# Design review: a nanobody against a Cytophagales DUF1905 domain-containing protein

Target sequence: MITFTSTLQKFQKKGEKSGWTYIEISAANANKLKPGTKVSFRVRGTLDGHKIEKTSILPMGEGQFILPFNASMRKGTGKTVGEKVKVSLELDERKLQLSADLIACLEDEPAALKFFKSLPPSHQQYFSKWIDGAKTIETKTKRITVTVMACAKQMGYGEMMRAYRDGVIQ

Starting nanobody (VHH) sequence: QVQLQESGGGLVQAGGSLRLSCAVSGITVSDAFMYWYRQAPGKQRELVAIITPDGRINYADSAKGRFTISRDNTKNTVYLQMDNLKPEDTAVYYCNAFYDYFDYWGQGTQVTVSS

Folding the sequences together gives this model.
């Protein structure tokens, strides 16, 4: 378990309204988490008490990493760019598990199941985590339905999420 | 659907050059963290080069001074120019995109550098 305080930073792309909020992880801290690693790996811990698990950190070269700071983390911490976050992390090598409800629904739609199973395990996990992040049964059921529809149309998670946000799939 | 397709690999003599391409569909390369990784036989996959959404570039020590990452936003394509190739550069090279909090991988292209 490593603990440090970091100021939230943002990559800005000129002329774009989208950007990445992130937490910097020094080479020294990354090495304590997983010695000698040069590829992304998963961590668990807390951000200002907000729990995270099986969360990818990304290499930035020279042994440095970043932790992308997503909407769930923003909501859970109440923090934005320029604010400080207390970070506690440890390596998370636990197996990724898929939502049983999602698998059951995919088994009823062969084209969707075939596409879903063709995805790398990390891709499968994004769908599953989105579904299990629902606070109500109604939202969870909607997310399963949207996922099965997207998979039947051979849409990956990112494409599905854009379509869902734009009202193209519901 | 998001797809990444590497091309430009092959057999080359030591000291030669290759340019790898990663054609991307389904996402915009300038909105993603774009990576080149490589994996030699019997070794772990390792970072080669990064270009961030805001255009920052970094390289692994083994690539500095010999390899150049770039992107062409009009073709939605990322490149890896590899110069002064060495037998140690022999590997499968993978394009990777991190976009909207998700990783996308290509299938890889083989680069073989003969002595």
């Amino acid at each position: 378990m490593i603990t440090f305080t970091s100021t939230l930073q943002k990559f800005q792309k000129k002329g774009e309204k989208s950007g990445w909020t992130y937490i910097e992880i020094s080479a020294a801290n990354a090495n304590k988490l997983k010695p000698g690693t040069k590829v992304s790996f998963r961590v668990r811990g807390t951000l200002d008490g907000h729990k995270i698990e099986k969360t990818s950190i990304l290499p930035m070269g020279e042994g440095q990493f970043i932790l992308p700071f997503n909407a769930s983390m923003r909501k859970g911490t109440g923090k934005t760019v320029g604010e400080k976050v207390k970070v506690s992390l440890e390596l998370d090598e636990r197996k990724l598990q898929l939502s049983a409800d999602l698998i059951a629904c995919l088994e009823d739609e062969p084209a969707a199941l075939k596409f879903f199973k063709s995805l790398p395990p990390s891709h499968q996990q994004y769908f599953s985590k989105w579904i299990d992040g629902a606070k109500t049964i109604e939202t969870k059921t909607k997310r399963i339905t949207v996922t099965v529809m997207a998979c039947a149309k051979q849409m990956g998670y990112g494409e599905m999420m854009r379509a869902y946000r734009d009202g193209v799939i519901q | 659907q998001v797809q990444l397709q590497e091309s430009g690999g092959g057999l080359v003599q030591a000291g030669g050059s290759l340019r790898l391409s990663c054609a991307v569909s389904g996402i915009t390369v300038s909105d993603a963290f774009m990576y080149w990784y490589r994996q030699a036989p019997g070794k772990q996959r390792e970072l080669v080069a990064i270009i961030t959404p805001d255009g920052r570039i970094n390289y692994a020590d083994s690539a500095k001074g010999r390899f150049t990452i770039s992107r062409d936003n009009t073709k939605n394509t990322v490149y890896l120019q590899m110069d002064n190739l060495k037998p140690e550069d022999t590997a499968v090279y993978y394009c990777n995109a991190f976009y909207d909090y998700f990783d996308y991988w290509g299938q890889g292209t083989q680069v073989t550098v003969s002595s």

The site spanned two parts of the target. Its strands offered a largely hydrophobic surface formed by Phe11, Trp20, Leu58, Pro59, Met60, Ile66 and Pro68, while its helices presented His123, Tyr126, Tyr157 and Arg162. In the starting binder, CDR1 and CDR2 lay mainly against the strands, and CDR3 reached from there to the helices.

All structures and binding outcomes here were computed, and none came from an assay. Residues are numbered sequentially along each chain, without an antibody numbering scheme. Each mutant was built from and compared with the reference, meaning the best design up to that point.

## 1. Position 53 in CDR2

Changing proline 53 to phenylalanine gave a likely poorer binder than the reference. The proline had rested against the target's Trp20. The mutant could not be placed on the target with confidence, so its contacts were unknown. A large aromatic ring may have been too much for the space beside Trp20.

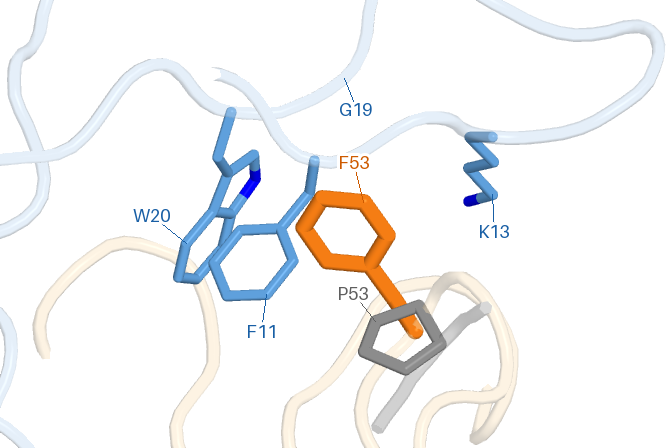
Proline 53 to phenylalanine near the target's Phe11, Lys13 and Trp20, with the old side chain in gray, the new one in orange and target residues in blue. The close-ups each come from a single predicted structure, whose polar contacts are dashed; the text counts only contacts that most of the models share.

## 2. Positions 98 and 101 in CDR3

For binding, phenylalanine 98 to leucine together with tyrosine 101 to leucine was predicted to be detrimental. Phe98 had lain against the target's Trp20, Leu58 and Pro68. Tyr101 had touched the target's Trp20, Pro68, Asn70 and Tyr126, hydrogen bonding to the last through its own backbone.

No reliable complex emerged. Leucine is hydrophobic but lacks a ring's broad face, so the mutant may have covered Trp20 and Pro68 less well. The two changes could not be judged separately here.

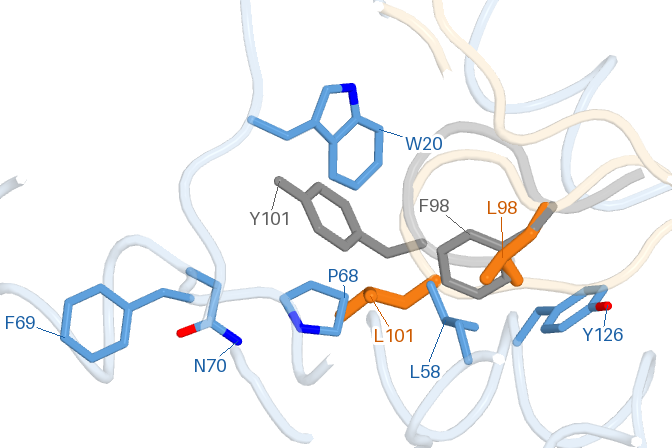
Phenylalanine 98 to leucine and tyrosine 101 to leucine, shown with the target's Trp20, Leu58, Pro68 and Tyr126.

## 3. Position 54 in CDR2 and position 101 in CDR3

With aspartate 54 changed to serine and tyrosine 101 to alanine, the binder was expected to bind less readily. Asp54 had sat against the target's Phe11 and Gln12, and the binding arrangement again became uncertain. Alanine could supply little of the tyrosine's surface against the target's Trp20 and Pro68, although the serine may also have contributed.

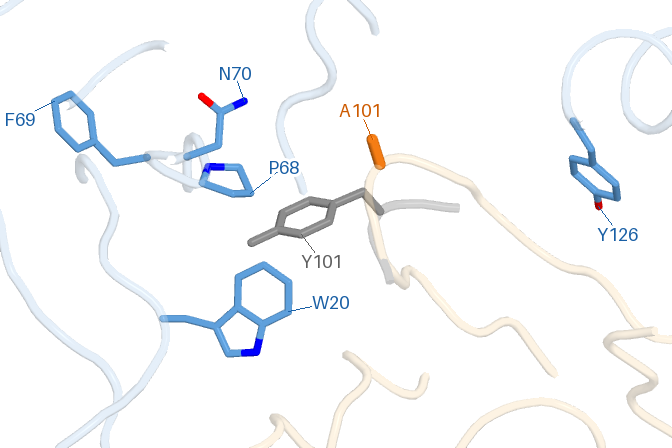
Tyrosine 101 to alanine, shown with the target's Trp20, Pro68, Asn70 and Tyr126.

## 4. Positions 102 and 103 in CDR3

Phenylalanine 102 to isoleucine, combined with aspartate 103 to glutamine, made a likely better binder than the reference. Phe102 had contacted the target's Ser122, His123, Tyr126 and Tyr157, with a backbone hydrogen bond to Tyr126. The smaller isoleucine settled against His123 and Tyr126.

Asp103 had only grazed the target's Ser56 and His123, whereas the longer, neutral glutamine hydrogen bonded to the target's Ser40. That bond may have helped, but the gain belonged to the pair. Both changes were carried forward.

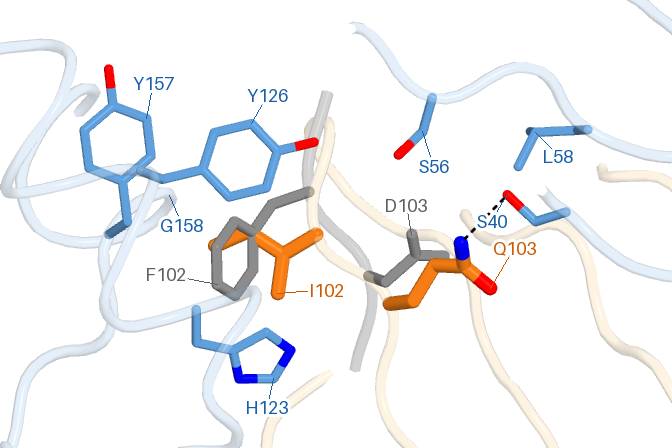
Phenylalanine 102 to isoleucine and aspartate 103 to glutamine, shown with the target's Ser40, His123, Tyr126 and Tyr157.

## 5. Position 58 in CDR2

In terms of predicted binding, asparagine 58 to lysine was neutral. The asparagine had hydrogen bonded to the backbone of the target's Met60 and touched Glu62. The lysine just brushed Met60 and formed no salt bridge with Glu62, despite their opposite charges. The asparagine's bond therefore seemed dispensable, but the reference stayed as it was.

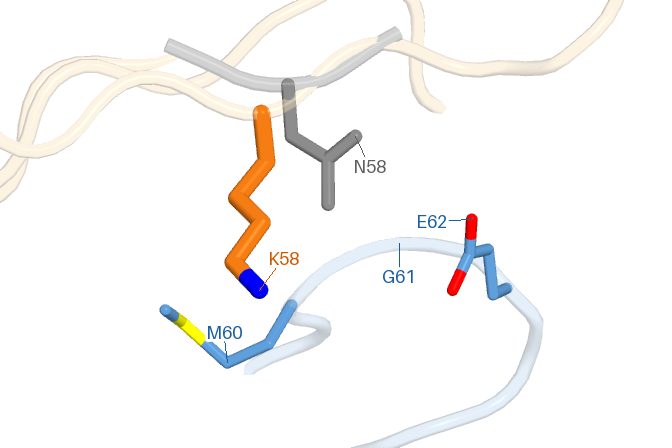
Asparagine 58 to lysine, shown with the target's Met60, Gly61 and Glu62.

## 6. Position 99 in CDR3

After tyrosine 99 was changed to phenylalanine, the binder was predicted to bind much as before. Either ring made only glancing contact with the target's Trp20, which suggested that the hydroxyl did little at the interface. Elsewhere, the binder's Phe33 lost contact with the target's Met60 at no evident cost. The change was not kept.

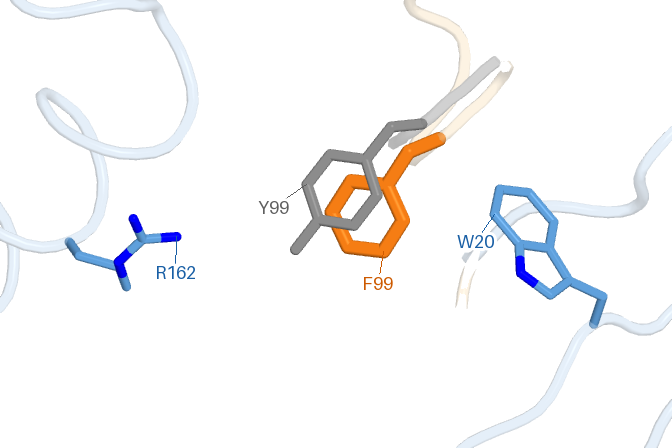
Tyrosine 99 to phenylalanine, shown with the target's Trp20 and Arg162.

## 7. Position 101 in CDR3

Changing tyrosine 101 to phenylalanine yielded a likely far better binder than the reference. In the reference, the tyrosine had touched the target's Trp20, Pro68 and Asn70 and hydrogen bonded to the backbone of Phe69 and Asn70. The phenylalanine gave up those bonds and lay against Pro68, Phe69 and Asn70.

The binder's Asp100 also gained a salt bridge with the target's Arg165, and its Gln103 gained a backbone hydrogen bond to the target's Tyr126. Its Asp31 lost a backbone hydrogen bond to the target's Trp20. Dropping the hydroxyl while keeping the ring, which the earlier leucine and alanine lacked, may have let CDR3 seat better against the helices. This mutant became the reference.

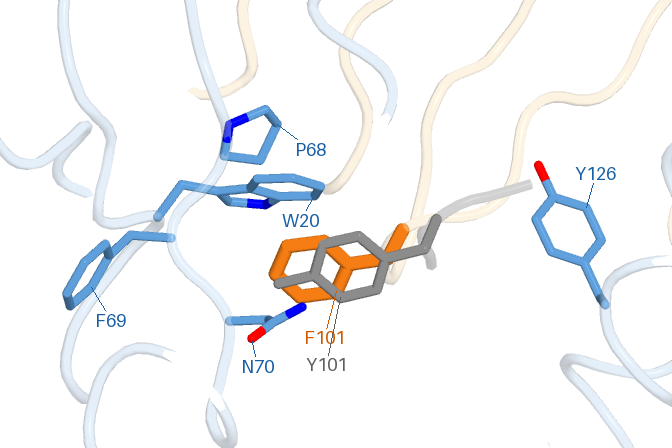
Tyrosine 101 to phenylalanine, shown with the target's Trp20, Pro68, Phe69 and Asn70.

## 8. Position 104 in CDR3

As far as binding went, tyrosine 104 to leucine was computed to be detrimental. The tyrosine had rested on the target's His123, while the leucine met Tyr126 instead. The binder's Phe33 shifted from the target's Met60 to Leu58, its Asp54 picked up the target's Gln12, and its Asp100 lost the salt bridge to Arg165. Tyrosine against His123 may have helped hold CDR3 in position.

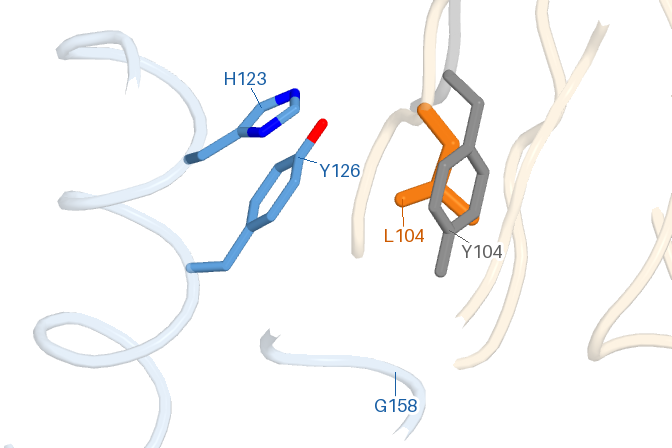
Tyrosine 104 to leucine, shown with the target's His123, Tyr126 and Gly158.

## 9. Positions 102 and 103 in CDR3

Carrying isoleucine 102 to tyrosine and glutamine 103 to methionine, the binder was expected to bind far less readily. In the reference, Ile102 had nestled against the target's Tyr126 and Tyr157, and the tyrosine kept only Tyr126. Gln103 had hydrogen bonded to the target's Ser40 and, through its backbone, to His123 and Tyr126. Methionine, which has no amide, lost these bonds and leaned on the target's Leu58.

The binder's Asp100 also parted from the target's Arg165, and its Tyr37 from the target's Pro59. Extra bulk at 102, lost polarity at 103, or both could have been responsible.

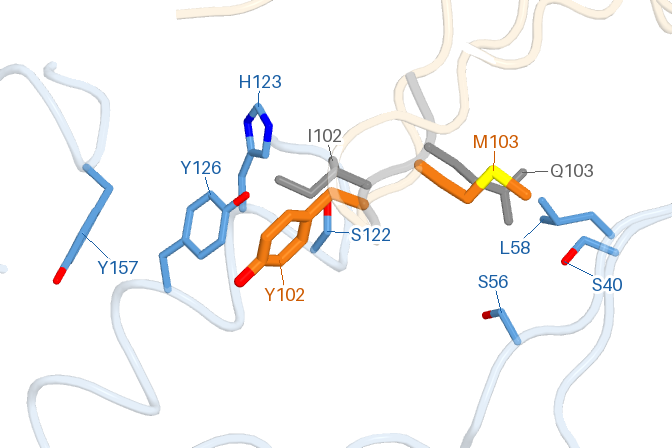
Isoleucine 102 to tyrosine and glutamine 103 to methionine, shown with the target's Ser40, Leu58, His123, Tyr126 and Tyr157.

## 10. Position 56 in CDR2 and position 98 in CDR3

Arginine 56 to lysine, alongside phenylalanine 98 to tyrosine, produced a likely far poorer binder than the reference. The arginine had lain against the target's Phe11 and hydrogen bonded to Tyr22. Lysine kept the charge but held no stable contact, perhaps because it lacks arginine's flat guanidinium group.

Tyr98 retained the phenylalanine's contacts with the target's Trp20, Leu58 and Pro68, but brought a hydroxyl into hydrophobic surroundings. Either change could have been costly.

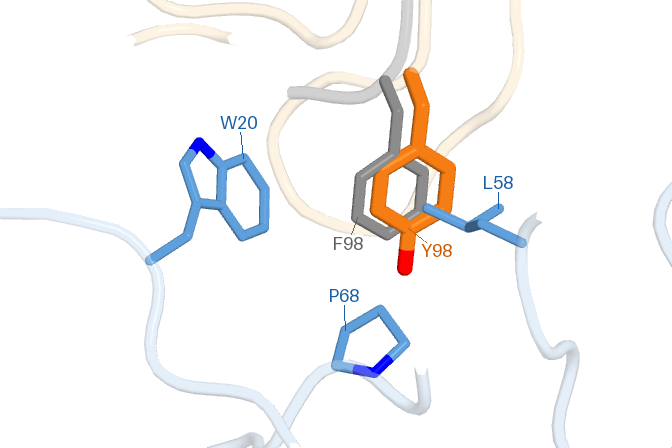
Phenylalanine 98 to tyrosine, shown with the target's Trp20, Leu58 and Pro68.

## 11. Position 98 in CDR3

On its own, phenylalanine 98 to leucine was predicted to be detrimental to binding. The leucine still touched the target's Trp20 and Leu58 but no longer reached Pro68, and the binder's Gln103 lost its hydrogen bond to the target's Ser40. New contacts from the binder's Pro53 and Asn58 to the target's Phe11 and Met60, respectively, did not compensate. This patch appeared to need the full reach of a phenyl ring.

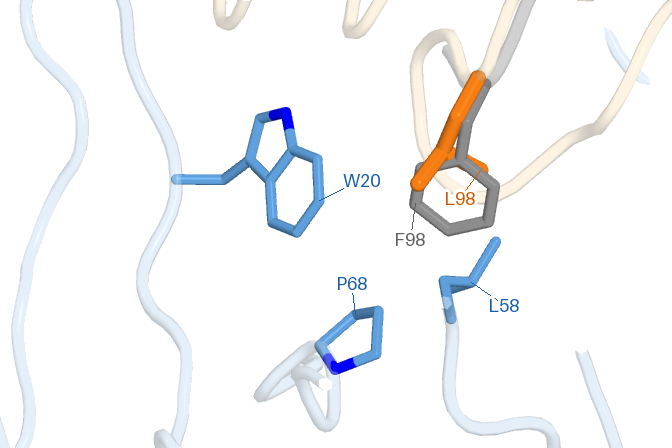
Phenylalanine 98 to leucine, shown with the target's Trp20, Leu58 and Pro68.

## 12. Position 35 in CDR1 and position 54 in CDR2

With tyrosine 35 changed to phenylalanine and aspartate 54 to glutamine, the modelled binder bound far less readily. Phe35 touched the target's Leu58 and Pro59 but could not make the tyrosine's hydrogen bond to the Pro59 backbone. Gln54 kept the aspartate's contact with the target's Phe11, reached Lys13, and hydrogen bonded to the backbone of Phe11 and Gln12.

Among other shifts, the binder's Asp61 approached the target's like-charged Glu62, its Asp100 lost the target's Arg165, and its Gln103 lost a backbone bond to the target's His123. The new bonds at 54 thus came with a disturbed interface elsewhere, though neither change could be singled out.

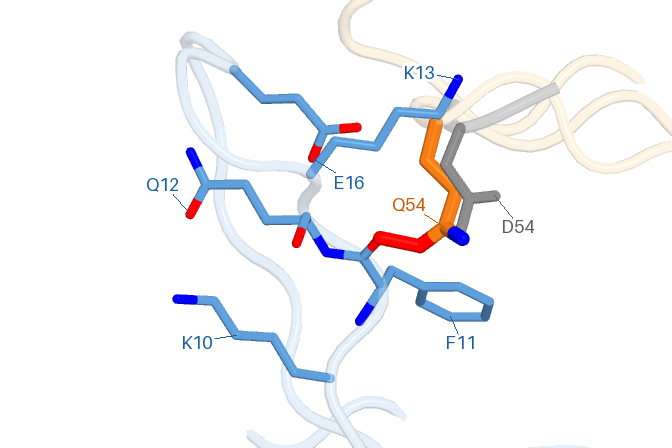
Aspartate 54 to glutamine, shown with the target's Phe11, Gln12 and Lys13.

## 13. Position 50 in CDR2

Changing isoleucine 50 to leucine left a likely poorer binder than the reference. Both isomers contacted the target's Met60, so the local contacts did not explain the result. The binder's Phe33 gained contact with the target's Leu58 while the Asp100 salt bridge to the target's Arg165 disappeared. The different branching may have nudged the whole binder.

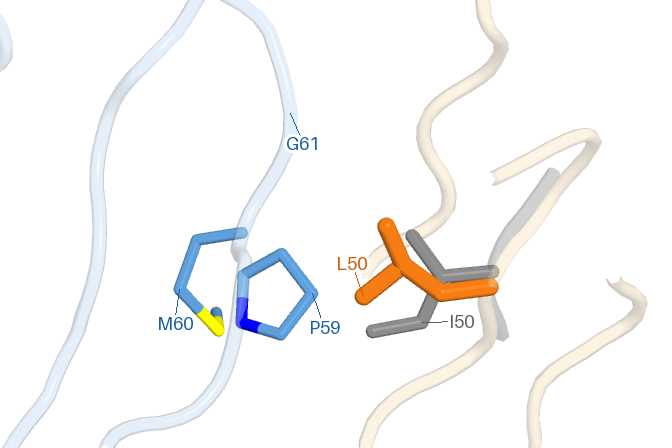
Isoleucine 50 to leucine, shown with the target's Pro59, Met60 and Gly61.

## 14. Position 53 in CDR2

For predicted binding, proline 53 to threonine was strongly beneficial. In the reference the proline only skimmed the target's Trp20, and the threonine just as lightly met Phe11 and Lys13. Such faint contacts did not account for the gain. Threonine may have relaxed the loop's backbone without the bulk of the phenylalanine tried earlier. The change was carried forward.

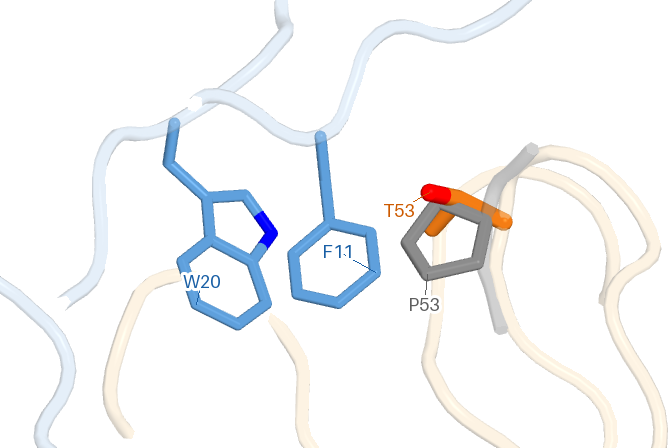
Proline 53 to threonine, shown with the target's Phe11 and Trp20.

## 15. Position 56 in CDR2 and position 104 in CDR3

Given arginine 56 to leucine and tyrosine 104 to tryptophan, the binder was expected to bind far less readily. The arginine's contact with the target's Phe11 vanished, and the leucine found no lasting partner. The tryptophan left the target's His123 and only brushed Tyr126. Both losses echoed earlier replacements at these positions, but their shares of the damage could not be separated.

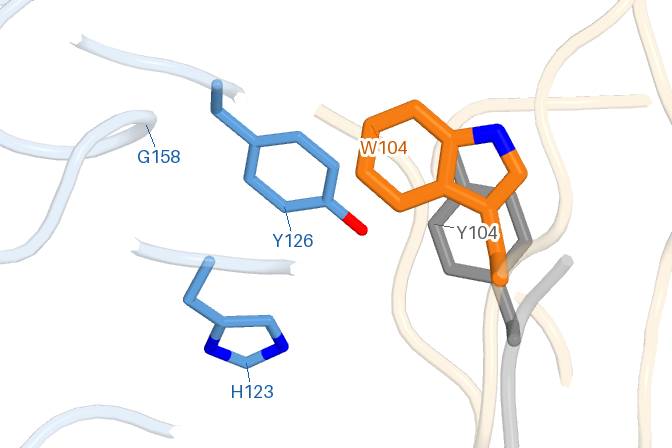
Tyrosine 104 to tryptophan, shown with the target's His123, Tyr126 and Gly158.

## The best design

Mutant 14 was the best overall, with a confidently modelled interface and far better predicted binding than the start. It carried proline 53 to threonine, tyrosine 101 to phenylalanine, phenylalanine 102 to isoleucine and aspartate 103 to glutamine.

Final nanobody sequence: QVQLQESGGGLVQAGGSLRLSCAVSGITVSDAFMYWYRQAPGKQRELVAIITTDGRINYADSAKGRFTISRDNTKNTVYLQMDNLKPEDTAVYYCNAFYDFIQYWGQGTQVTVSS

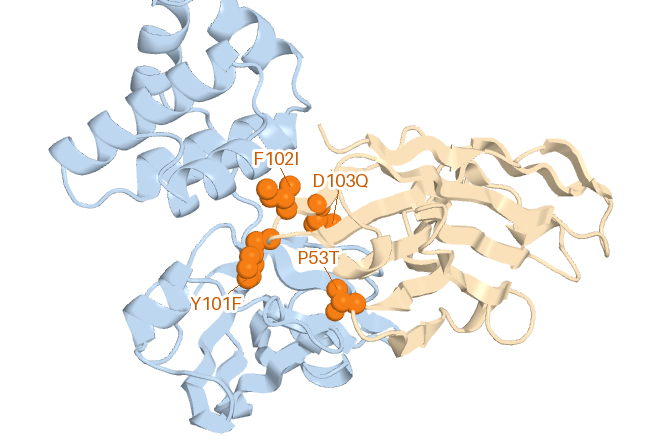
The whole final complex, with the target in pale blue, the binder in pale orange and side chains that differ from the start as orange spheres.

## What this target wants from a binder

The predictions favored a CDR3 that joined the target's strands to its helices. Phenylalanines at binder positions 98 and 101 covered the target's Trp20, Leu58, Pro68 and Phe69. Isoleucine 102 and glutamine 103, favored as a pair, supplied hydrophobic contact with the target's Tyr126 and Tyr157 and a hydrogen bond to its Ser40. Tyrosine 104 suited the target's His123. The acidic Asp100 paired with the target's Arg162 and Arg165, and the Arg165 bridge was lost in several poorer mutants.

Outside CDR3, the predictions favored threonine at 53 and isoleucine at 50, the latter against the target's Met60. They also supported keeping Tyr35 by the target's Pro59 and Arg56 by its Phe11, though these were replaced only in double mutants. The binder's Phe33 added hydrophobic contact, and its Asp31, Glu46 and Lys64 formed salt bridges with the target's Lys13, Lys38 and Glu62, respectively, but none of these positions was varied.

Positions 58 and 99 tolerated the replacements tried. The predictions argued against phenylalanine at 53, tyrosine at 101, and leucine at 50, 98 or 104. They also cautioned against judging a change by its own contacts alone, since new local bonds could accompany losses across the interface.